# Side-chain swaps in a minibinder for ribosomal protein uS17c

The target is small ribosomal subunit protein uS17c from Magnoliopsida.

Target sequence: MKPVIGMVVSNKMQKSVVVAVDHLFHHKLYNRYVKRTSKFMAHDENNECNIGDRVRLDPSRPLSKRKHWVVAEILKKARIYVPPSAKSSESSTNA

Starting binder: GDEERIEMLIFRSLYIIDMIQEEEDERIEERLERRLLRTLLRIKRLVKRANLSEKRKRKFVKLFDLIEEIQEKKEISPHIQMEIIESFSIIMN

Predicted complex (target, then binder):
Amino acid sequence: MKPVIGMVVSNKMQKSVVVAVDHLFHHKLYNRYVKRTSKFMAHDENNECNIGDRVRLDPSRPLSKRKHWVVAEILKKARIYVPPSAKSSESSTNA
Amino acid sequence: GDEERIEMLIFRSLYIIDMIQEEEDERIEERLERRLLRTLLRIKRLVKRANLSEKRKRKFVKLFDLIEEIQEKKEISPHIQMEIIESFSIIMN
């Protein structure tokens, strides 16, 4: 099986990330290339992934209904500016 | 033509996979999986009836194997979803 590589687009849940995987298709009828993005939920045991990280996924036993992948490796970390208050208060939003 | 219809069904299948990935209601997800299988079967029937070269037909072999697996297991897991998408990439590119 070929490696599955994508970009983290969500890390809101504990130990879980959503990874966007892009595929390029040649739309021969219109002589255009179409980029198609599919999203897969993957396990991130140590909550190490941030939005924008490029990761490699390994197949896994079903960990939940949708989580059948595990983050095997972070290939490239995103540079993300995070204000100090957002970083320290992400779990403390209370209206 | 036949290639035009096949391409349309491939993109329809990709849209159905999107809906499956976003759906939380188990009954609706199951219905979407059945719709996906029916769409994949339409592709199979078109390819078998079409006057395609042997080289072109070989690009569909992975997809047909996946269809058989789906019919046996009666589910379309995230792994199978990825394999379907990759098979379409082979067919289209």
């Amino acid at each position: 099986m070929k490696p599955v590589i994508g970009m983290v687009v969500s890390n809101k849940m504990q130990k879980s990330v959503v990874v966007a995987v892009d595929h390029l298709f040649h739309h021969k009828l219109y002589n255009r290339y179409v980029k198609r993005t599919s999203k897969f939920m993957a396990h991130d045991e140590n909550n190490e992934c941030n939005i924008g990280d490029r990761v490699r996924l390994d197949p896994s036993r079903p960990l939940s209904k949708r989580k059948h992948w595990v983050v095997a490796e972070i290939l490239k970390k995103a540079r993300i500016y995070v204000p100090p208050s957002a970083k320290s208060s992400e779990s403390s939003t209370n209206a | 033509g036949d290639e035009e219809r096949i391409e349309m069904l491939i993109f329809r299948s990709l849209y159905i996979i999107d809906m499956i990935q976003e759906e939380e209601d188990e009954r609706i997800e199951e219905r979407l999986e059945r719709r996906l299988l029916r769409t994949l079967l339409r592709i199979k029937r078109l390819v078998k009836r079409a006057n395609l070269s042997e080289k072109r037909k070989r690009k569909f072999v992975k997809l047909f194997d996946l269809i058989e697996e789906i019919q046996e297991k009666k589910e379309i897991s995230p792994h199978i979803q990825m394999e379907i998408i990759e098979s379409f990439s082979i067919i289209m590119n």

All structures and binding changes described here are computational predictions, unconfirmed by measurement.

## Gln81 to Glu and Ile85 to Leu

Does swapping the binder's Gln81 to Glu and Ile85 to Leu compromise recognition of the target? No, predicted recognition is essentially unaffected.

On helix 4, Glu81 trades a glancing contact with the target's Phe40 for a salt bridge to its Arg66. Leu85 rests against target His23, as Ile did, and also reaches Phe40. The added contacts bring no clear benefit, so the starting design remains the current lead.

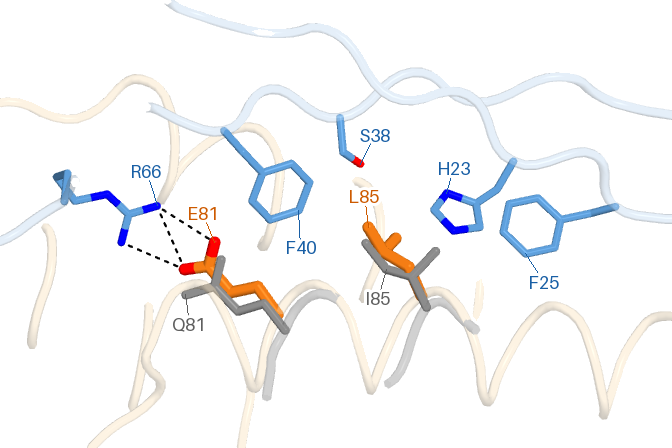
Gln81 to Glu and Ile85 to Leu, with old side chains in gray, new ones in orange, and target His23, Phe40, Arg66 and neighbors in blue. These views use one predicted model apiece and draw its polar contacts as dashes; some don't hold up in repeat predictions, and the text doesn't count them.

## Glu7 to Thr and Ser89 to Glu

Is the binder weaker or stronger with Glu7 to Thr and Ser89 to Glu? Stronger, by prediction.

On helix 1, Thr7 stays against target His27 but gives up hydrogen bonds to that residue and the Lys28 backbone. On helix 4, Ser89 only grazed the target, whereas the longer Glu forms a salt bridge with its Lys2, hydrogen-bonds to His23 and lies against His23 and Phe25. Binder Phe88 loosens from Phe25. The gains at 89 may outweigh the losses, though neither swap is tested alone. Both carry forward.

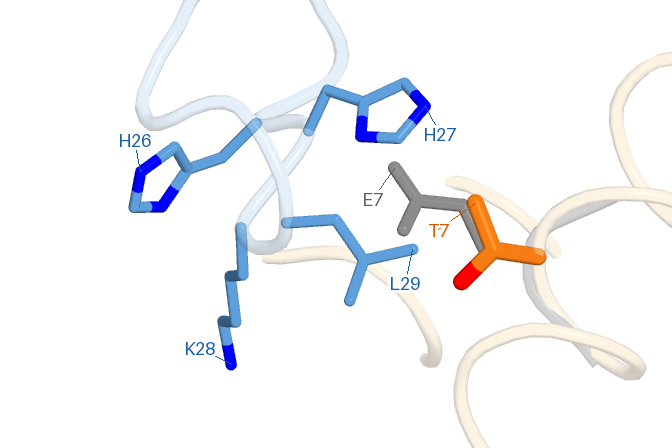
Glu7 to Thr beside target His26, His27, Lys28 and Leu29.

## Leu14 to Phe, Glu23 to Lys and His79 to Tyr

After Leu14 to Phe, Glu23 to Lys and His79 to Tyr, how well does this variant bind? It is predicted to bind far less well than the current lead.

Phe14 adds contact with target His23, but hydrogen bonds disappear at each swapped position: from 14 to target Arg36, from 23 to Arg66, and from 79 to the His68 backbone. Binder Pro78 also slips off target Phe40. Any of these losses could contribute, and the swaps are dropped.

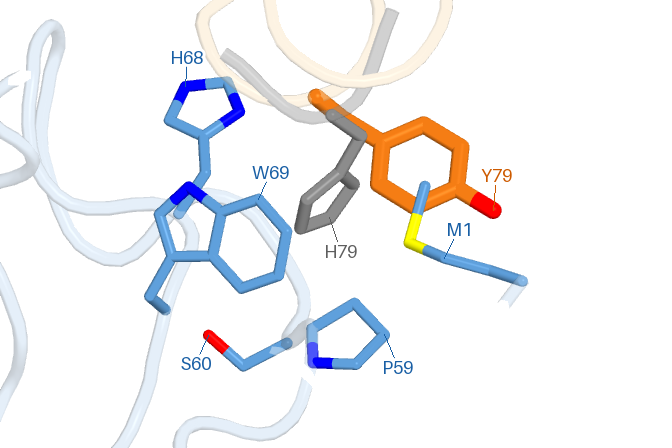
His79 to Tyr among target Met1, Pro59, His68 and Trp69.

## Glu23 to Asp

Which way does affinity move with Glu23 to Asp? Predicted affinity stays about where it is.

This binder loop residue hydrogen-bonds to target Arg66 through its backbone, which may explain why a shorter side chain serves equally well. Small contact gains elsewhere make no evident difference, and Glu23 stays.

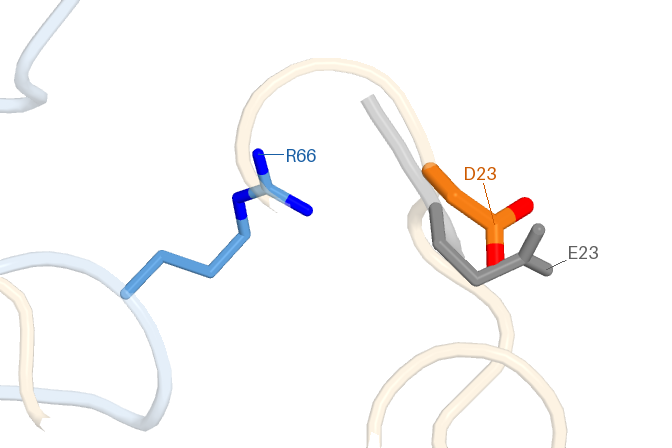
Glu23 to Asp next to target Arg66.

## Tyr15 to Asp

Does Tyr15 to Asp compromise recognition? No, predicted recognition improves.

Tyr15, on helix 1, had no lasting contact with the target. Asp forms a salt bridge with target Arg36, which already pairs with binder Asp18. Arginine's broad, positively charged tip can engage several carboxylates, so the added pairing is a likely source of the gain. Asp15 joins the current lead.

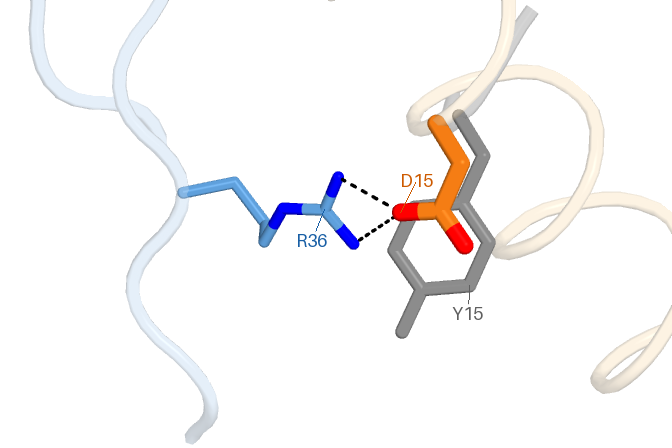
Tyr15 to Asp beside target Arg36.

## Phe88 to Trp

Weaker or stronger with Phe88 to Trp? Neither, according to the prediction.

The larger ring on helix 4 settles against target Phe25, which Phe88 only brushed. Other binder residues already cover Phe25, perhaps leaving little to gain. The current lead keeps Phe88.

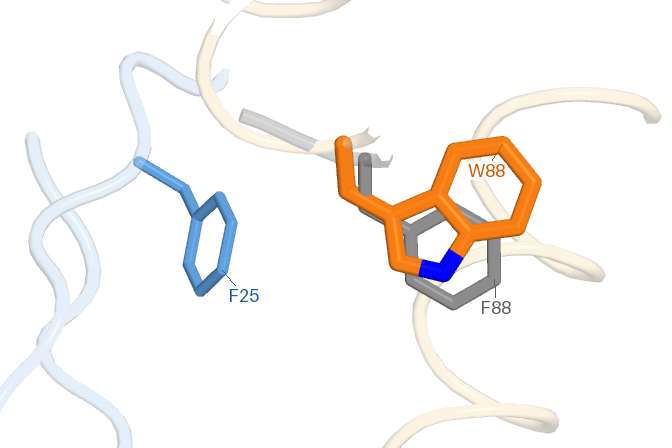
Phe88 to Trp with target Phe25.

## Phe11 to Tyr, Pro78 to Asn and Met92 to Asn

How well does the design bind after Phe11 to Tyr, Pro78 to Asn and Met92 to Asn? Far less well, the prediction says.

In the current lead, Phe11 sits against target Phe25 and Val34, Pro78 against Phe40 and His68, and Met92 against Phe25. Making these binder residues more polar plausibly spoils hydrophobic packing, but the variant cannot be placed reliably on the target, so its contacts are unknown. It is set aside.

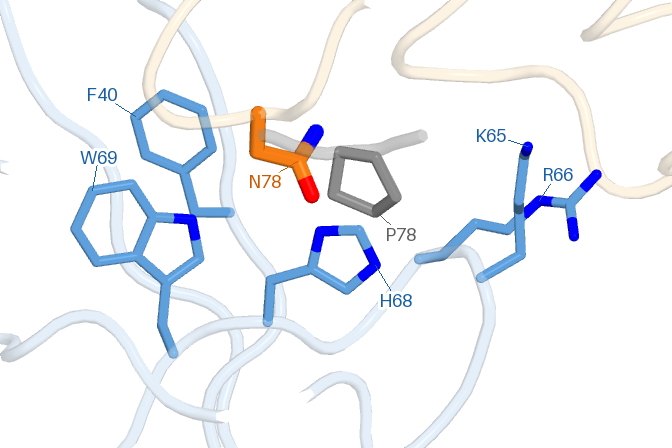
Pro78 to Asn, shown with target Phe40, His68 and Trp69.

## Glu26 to Asp

Where does affinity go with Glu26 to Asp? Nowhere much, as computed.

Glu26, on helix 2, has no stable partner on the target, and Asp merely skims its Lys65. The position appears peripheral, and the swap is not kept.

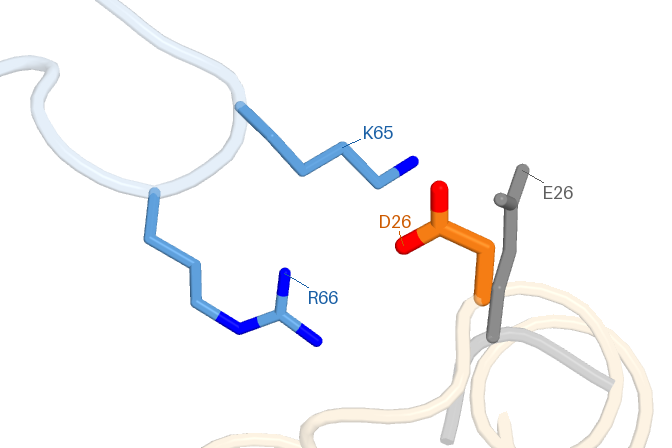
Glu26 to Asp near target Lys65 and Arg66.

## Thr7 to Lys

Does Thr7 to Lys compromise recognition? Yes, predicted recognition suffers badly.

Thr, like the original Glu, nestles against target His27, while Lys hardly meets it. Binder Glu4 also loses its hold on target Leu29, although Phe88 regains contact with Phe25. A long, positive side chain may be unwelcome so near target Lys28. Thr7 stays.

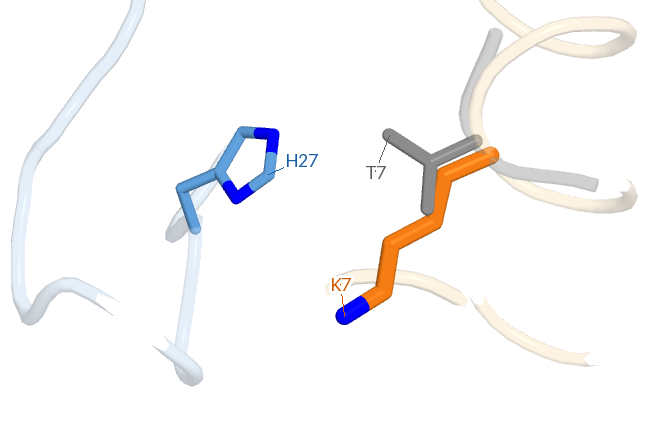
Thr7 to Lys beside target His27.

## Glu4 to His, Ile85 to Val and Phe88 to Ile

Is binding weaker or stronger with Glu4 to His, Ile85 to Val and Phe88 to Ile? Much weaker, by prediction.

Before the swaps, Glu4 leans on target Leu29, Ile85 meets His23 and Phe88 grazes Phe25. Smaller side chains on helix 4 might leave gaps, but no dependable bound arrangement emerges to show this or to single out a swap. None is kept.

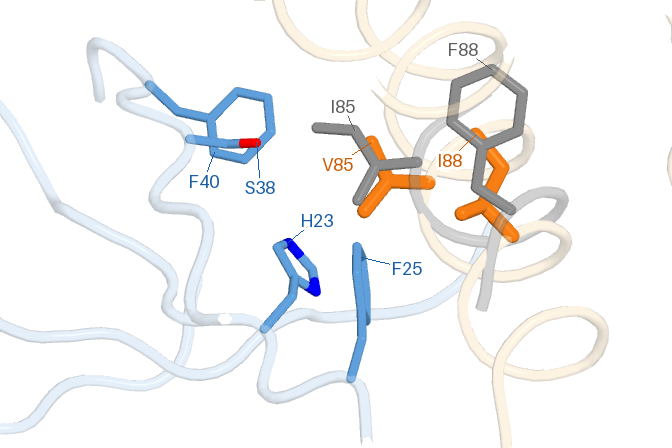
Ile85 to Val and Phe88 to Ile, with target His23, Phe25, Ser38 and Phe40.

## Glu4 to Val

After Glu4 to Val, how well does the variant bind? It is expected to bind about as well as before.

Both side chains touch target Leu29 from the start of helix 1, suggesting that this contact depends on carbon atoms more than charge. The current lead is unchanged.

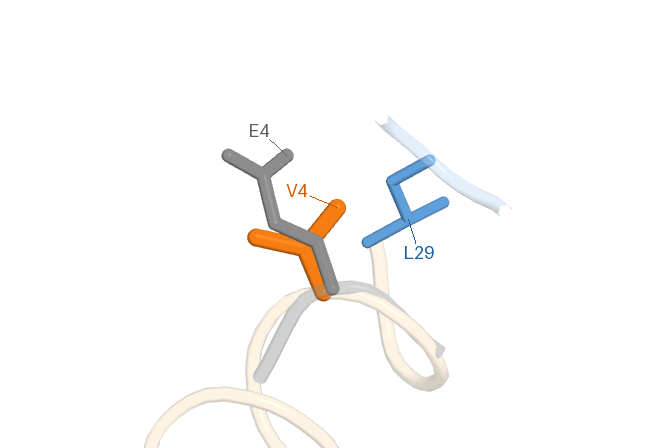
Glu4 to Val next to target Leu29.

## Pro78 to Gln

Which direction does affinity move with Pro78 to Gln? Sharply downward, in the prediction.

Gln retains proline's contacts with target Phe40 and His68 and adds a hydrogen bond to Trp69, so the contacts do not explain the drop. Proline's rigid ring may help shape this end of helix 4. Pro78 stays.

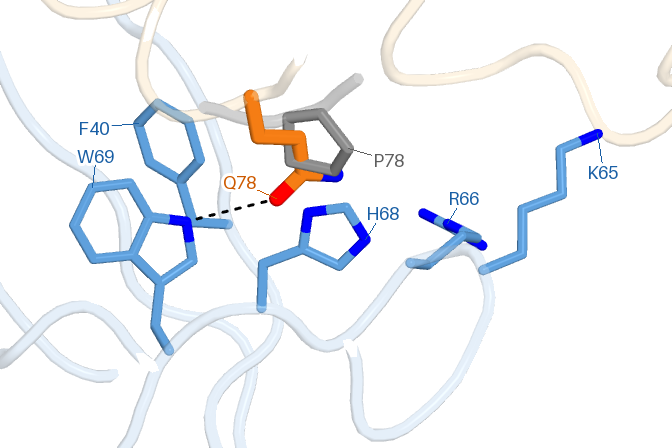
Pro78 to Gln among target Phe40, His68 and Trp69.

## Phe11 to Tyr, Asp18 to Glu and Glu89 to His

Do Phe11 to Tyr, Asp18 to Glu and Glu89 to His compromise recognition? Yes, predicted recognition declines.

The ring at 11 shifts from target Phe25 to His27 while keeping Val34, and Glu18 preserves the Arg36 salt bridge. His89 hydrogen-bonds to the target's Leu24 backbone in place of His23. The added hydroxyl at 11 or the lost negative charge at 89 could be responsible. The variant is dropped.

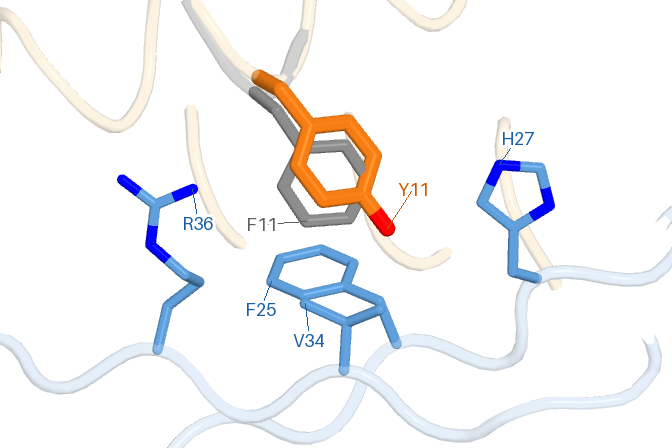
Phe11 to Tyr with target Phe25, His27, Val34 and Arg36.

## Asp18 to Glu, Leu46 to Ile and Glu86 to Gln

Weaker or stronger with Asp18 to Glu, Leu46 to Ile and Glu86 to Gln? Modelled binding is stronger.

Position 18 keeps its salt bridge to target Arg36, and position 46, on helix 2, stays off the interface. Where Glu86 had no steady partner, Gln lies along target Lys2 and hydrogen-bonds to its backbone. Elsewhere, binder Glu83 gains target Met1, while binder Glu22 and His79 lose target Lys39 and Trp69, respectively. Gln86, whose amide can donate hydrogen bonds, is a plausible contributor but is not tested alone. All three swaps carry forward.

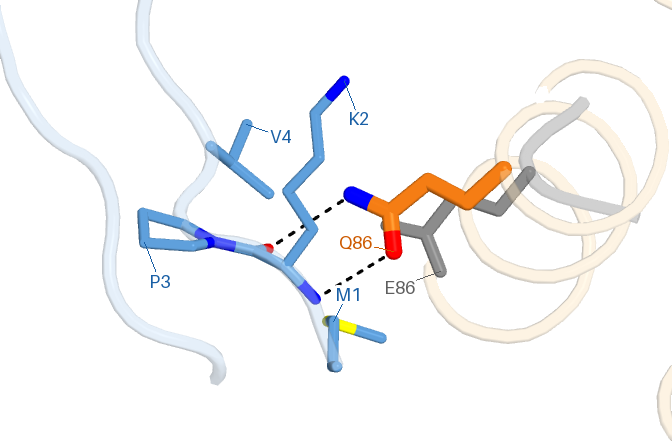
Glu86 to Gln beside target Met1, Lys2, Pro3 and Val4.

## Glu24 to Asp

How well does the design bind after Glu24 to Asp? About as well as the current lead, by prediction.

Either acid in this loop only brushes target Arg66. Binder Glu22 recovers its salt bridge with target Lys39 to no clear effect, and Glu24 stays.

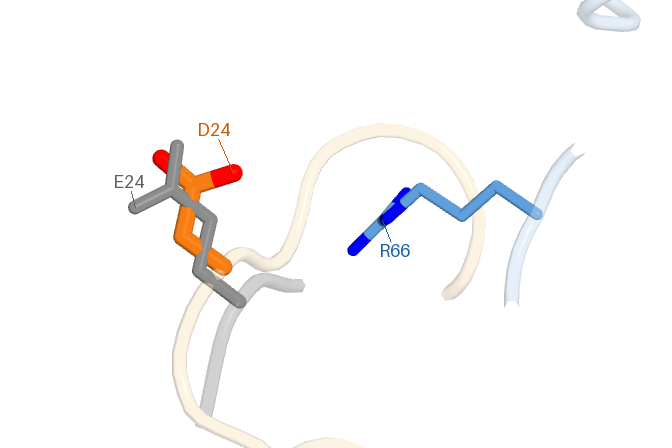
Glu24 to Asp near target Arg66.

## Glu18 to Asp and Glu26 to Asp

Which way does affinity move with Glu18 to Asp and Glu26 to Asp? Computed affinity holds roughly steady.

Either acid at 18 reaches target Arg36, suggesting that length matters little there. Asp26 turns a faint contact with target Lys65 into a salt bridge without apparent benefit. Neither swap is kept.

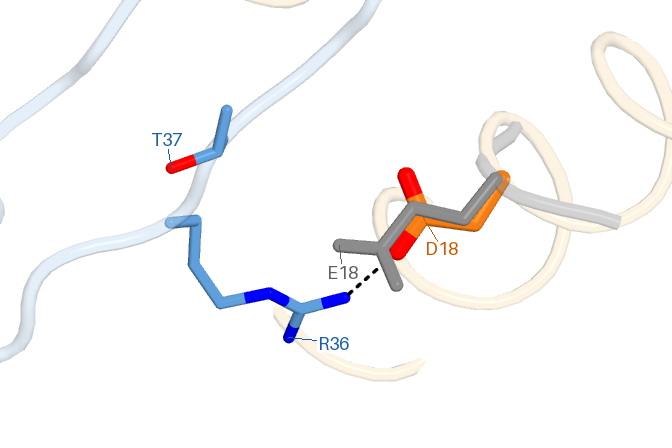
Glu18 to Asp beside target Arg36 and Thr37.

## What this target wants from a binder

The best design combines Glu7 to Thr, Tyr15 to Asp, Asp18 to Glu, Leu46 to Ile, Glu86 to Gln and Ser89 to Glu. It is predicted to bind far better than the start, with a confidently modelled interface.

Final binder: GDEERITMLIFRSLDIIEMIQEEEDERIEERLERRLLRTLLRIKRIVKRANLSEKRKRKFVKLFDLIEEIQEKKEISPHIQMEIIQSFEIIMN

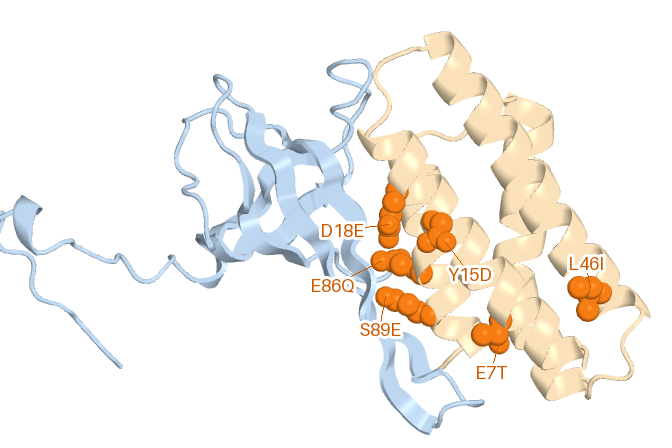
The final complex, with the target in pale blue, the binder in pale orange and side chains that differ from the start as orange spheres.

On binder helix 1, the predictions favor acids around target Arg36: Asp at 15 and either Asp or Glu at 18. Beside them, hydrophobic Phe11 and Leu14 cover target Phe25, helped by Met92 from helix 4, while compact Thr7 suits target His27.

On helix 4, they favor Pro78 against target Phe40 and His68, and the best design retains His79 and Ile85. Met82, never swapped, sits among target Val4, Val21, His23, Phe40 and Trp69. Polar Gln86 and Glu89 engage the target's Lys2 and His23 region, although each arrived alongside other swaps.

The predictions argue against Lys at 7 and Gln at 78. They also disfavor combinations that make the hydrophobic contacts polar, shrink 85 and 88, or disturb the hydrogen bonds at 14, 23 and 79. Extra salt bridges from 26 or 81 bring no evident gain, so the best-supported place for an added negative charge is beside target Arg36.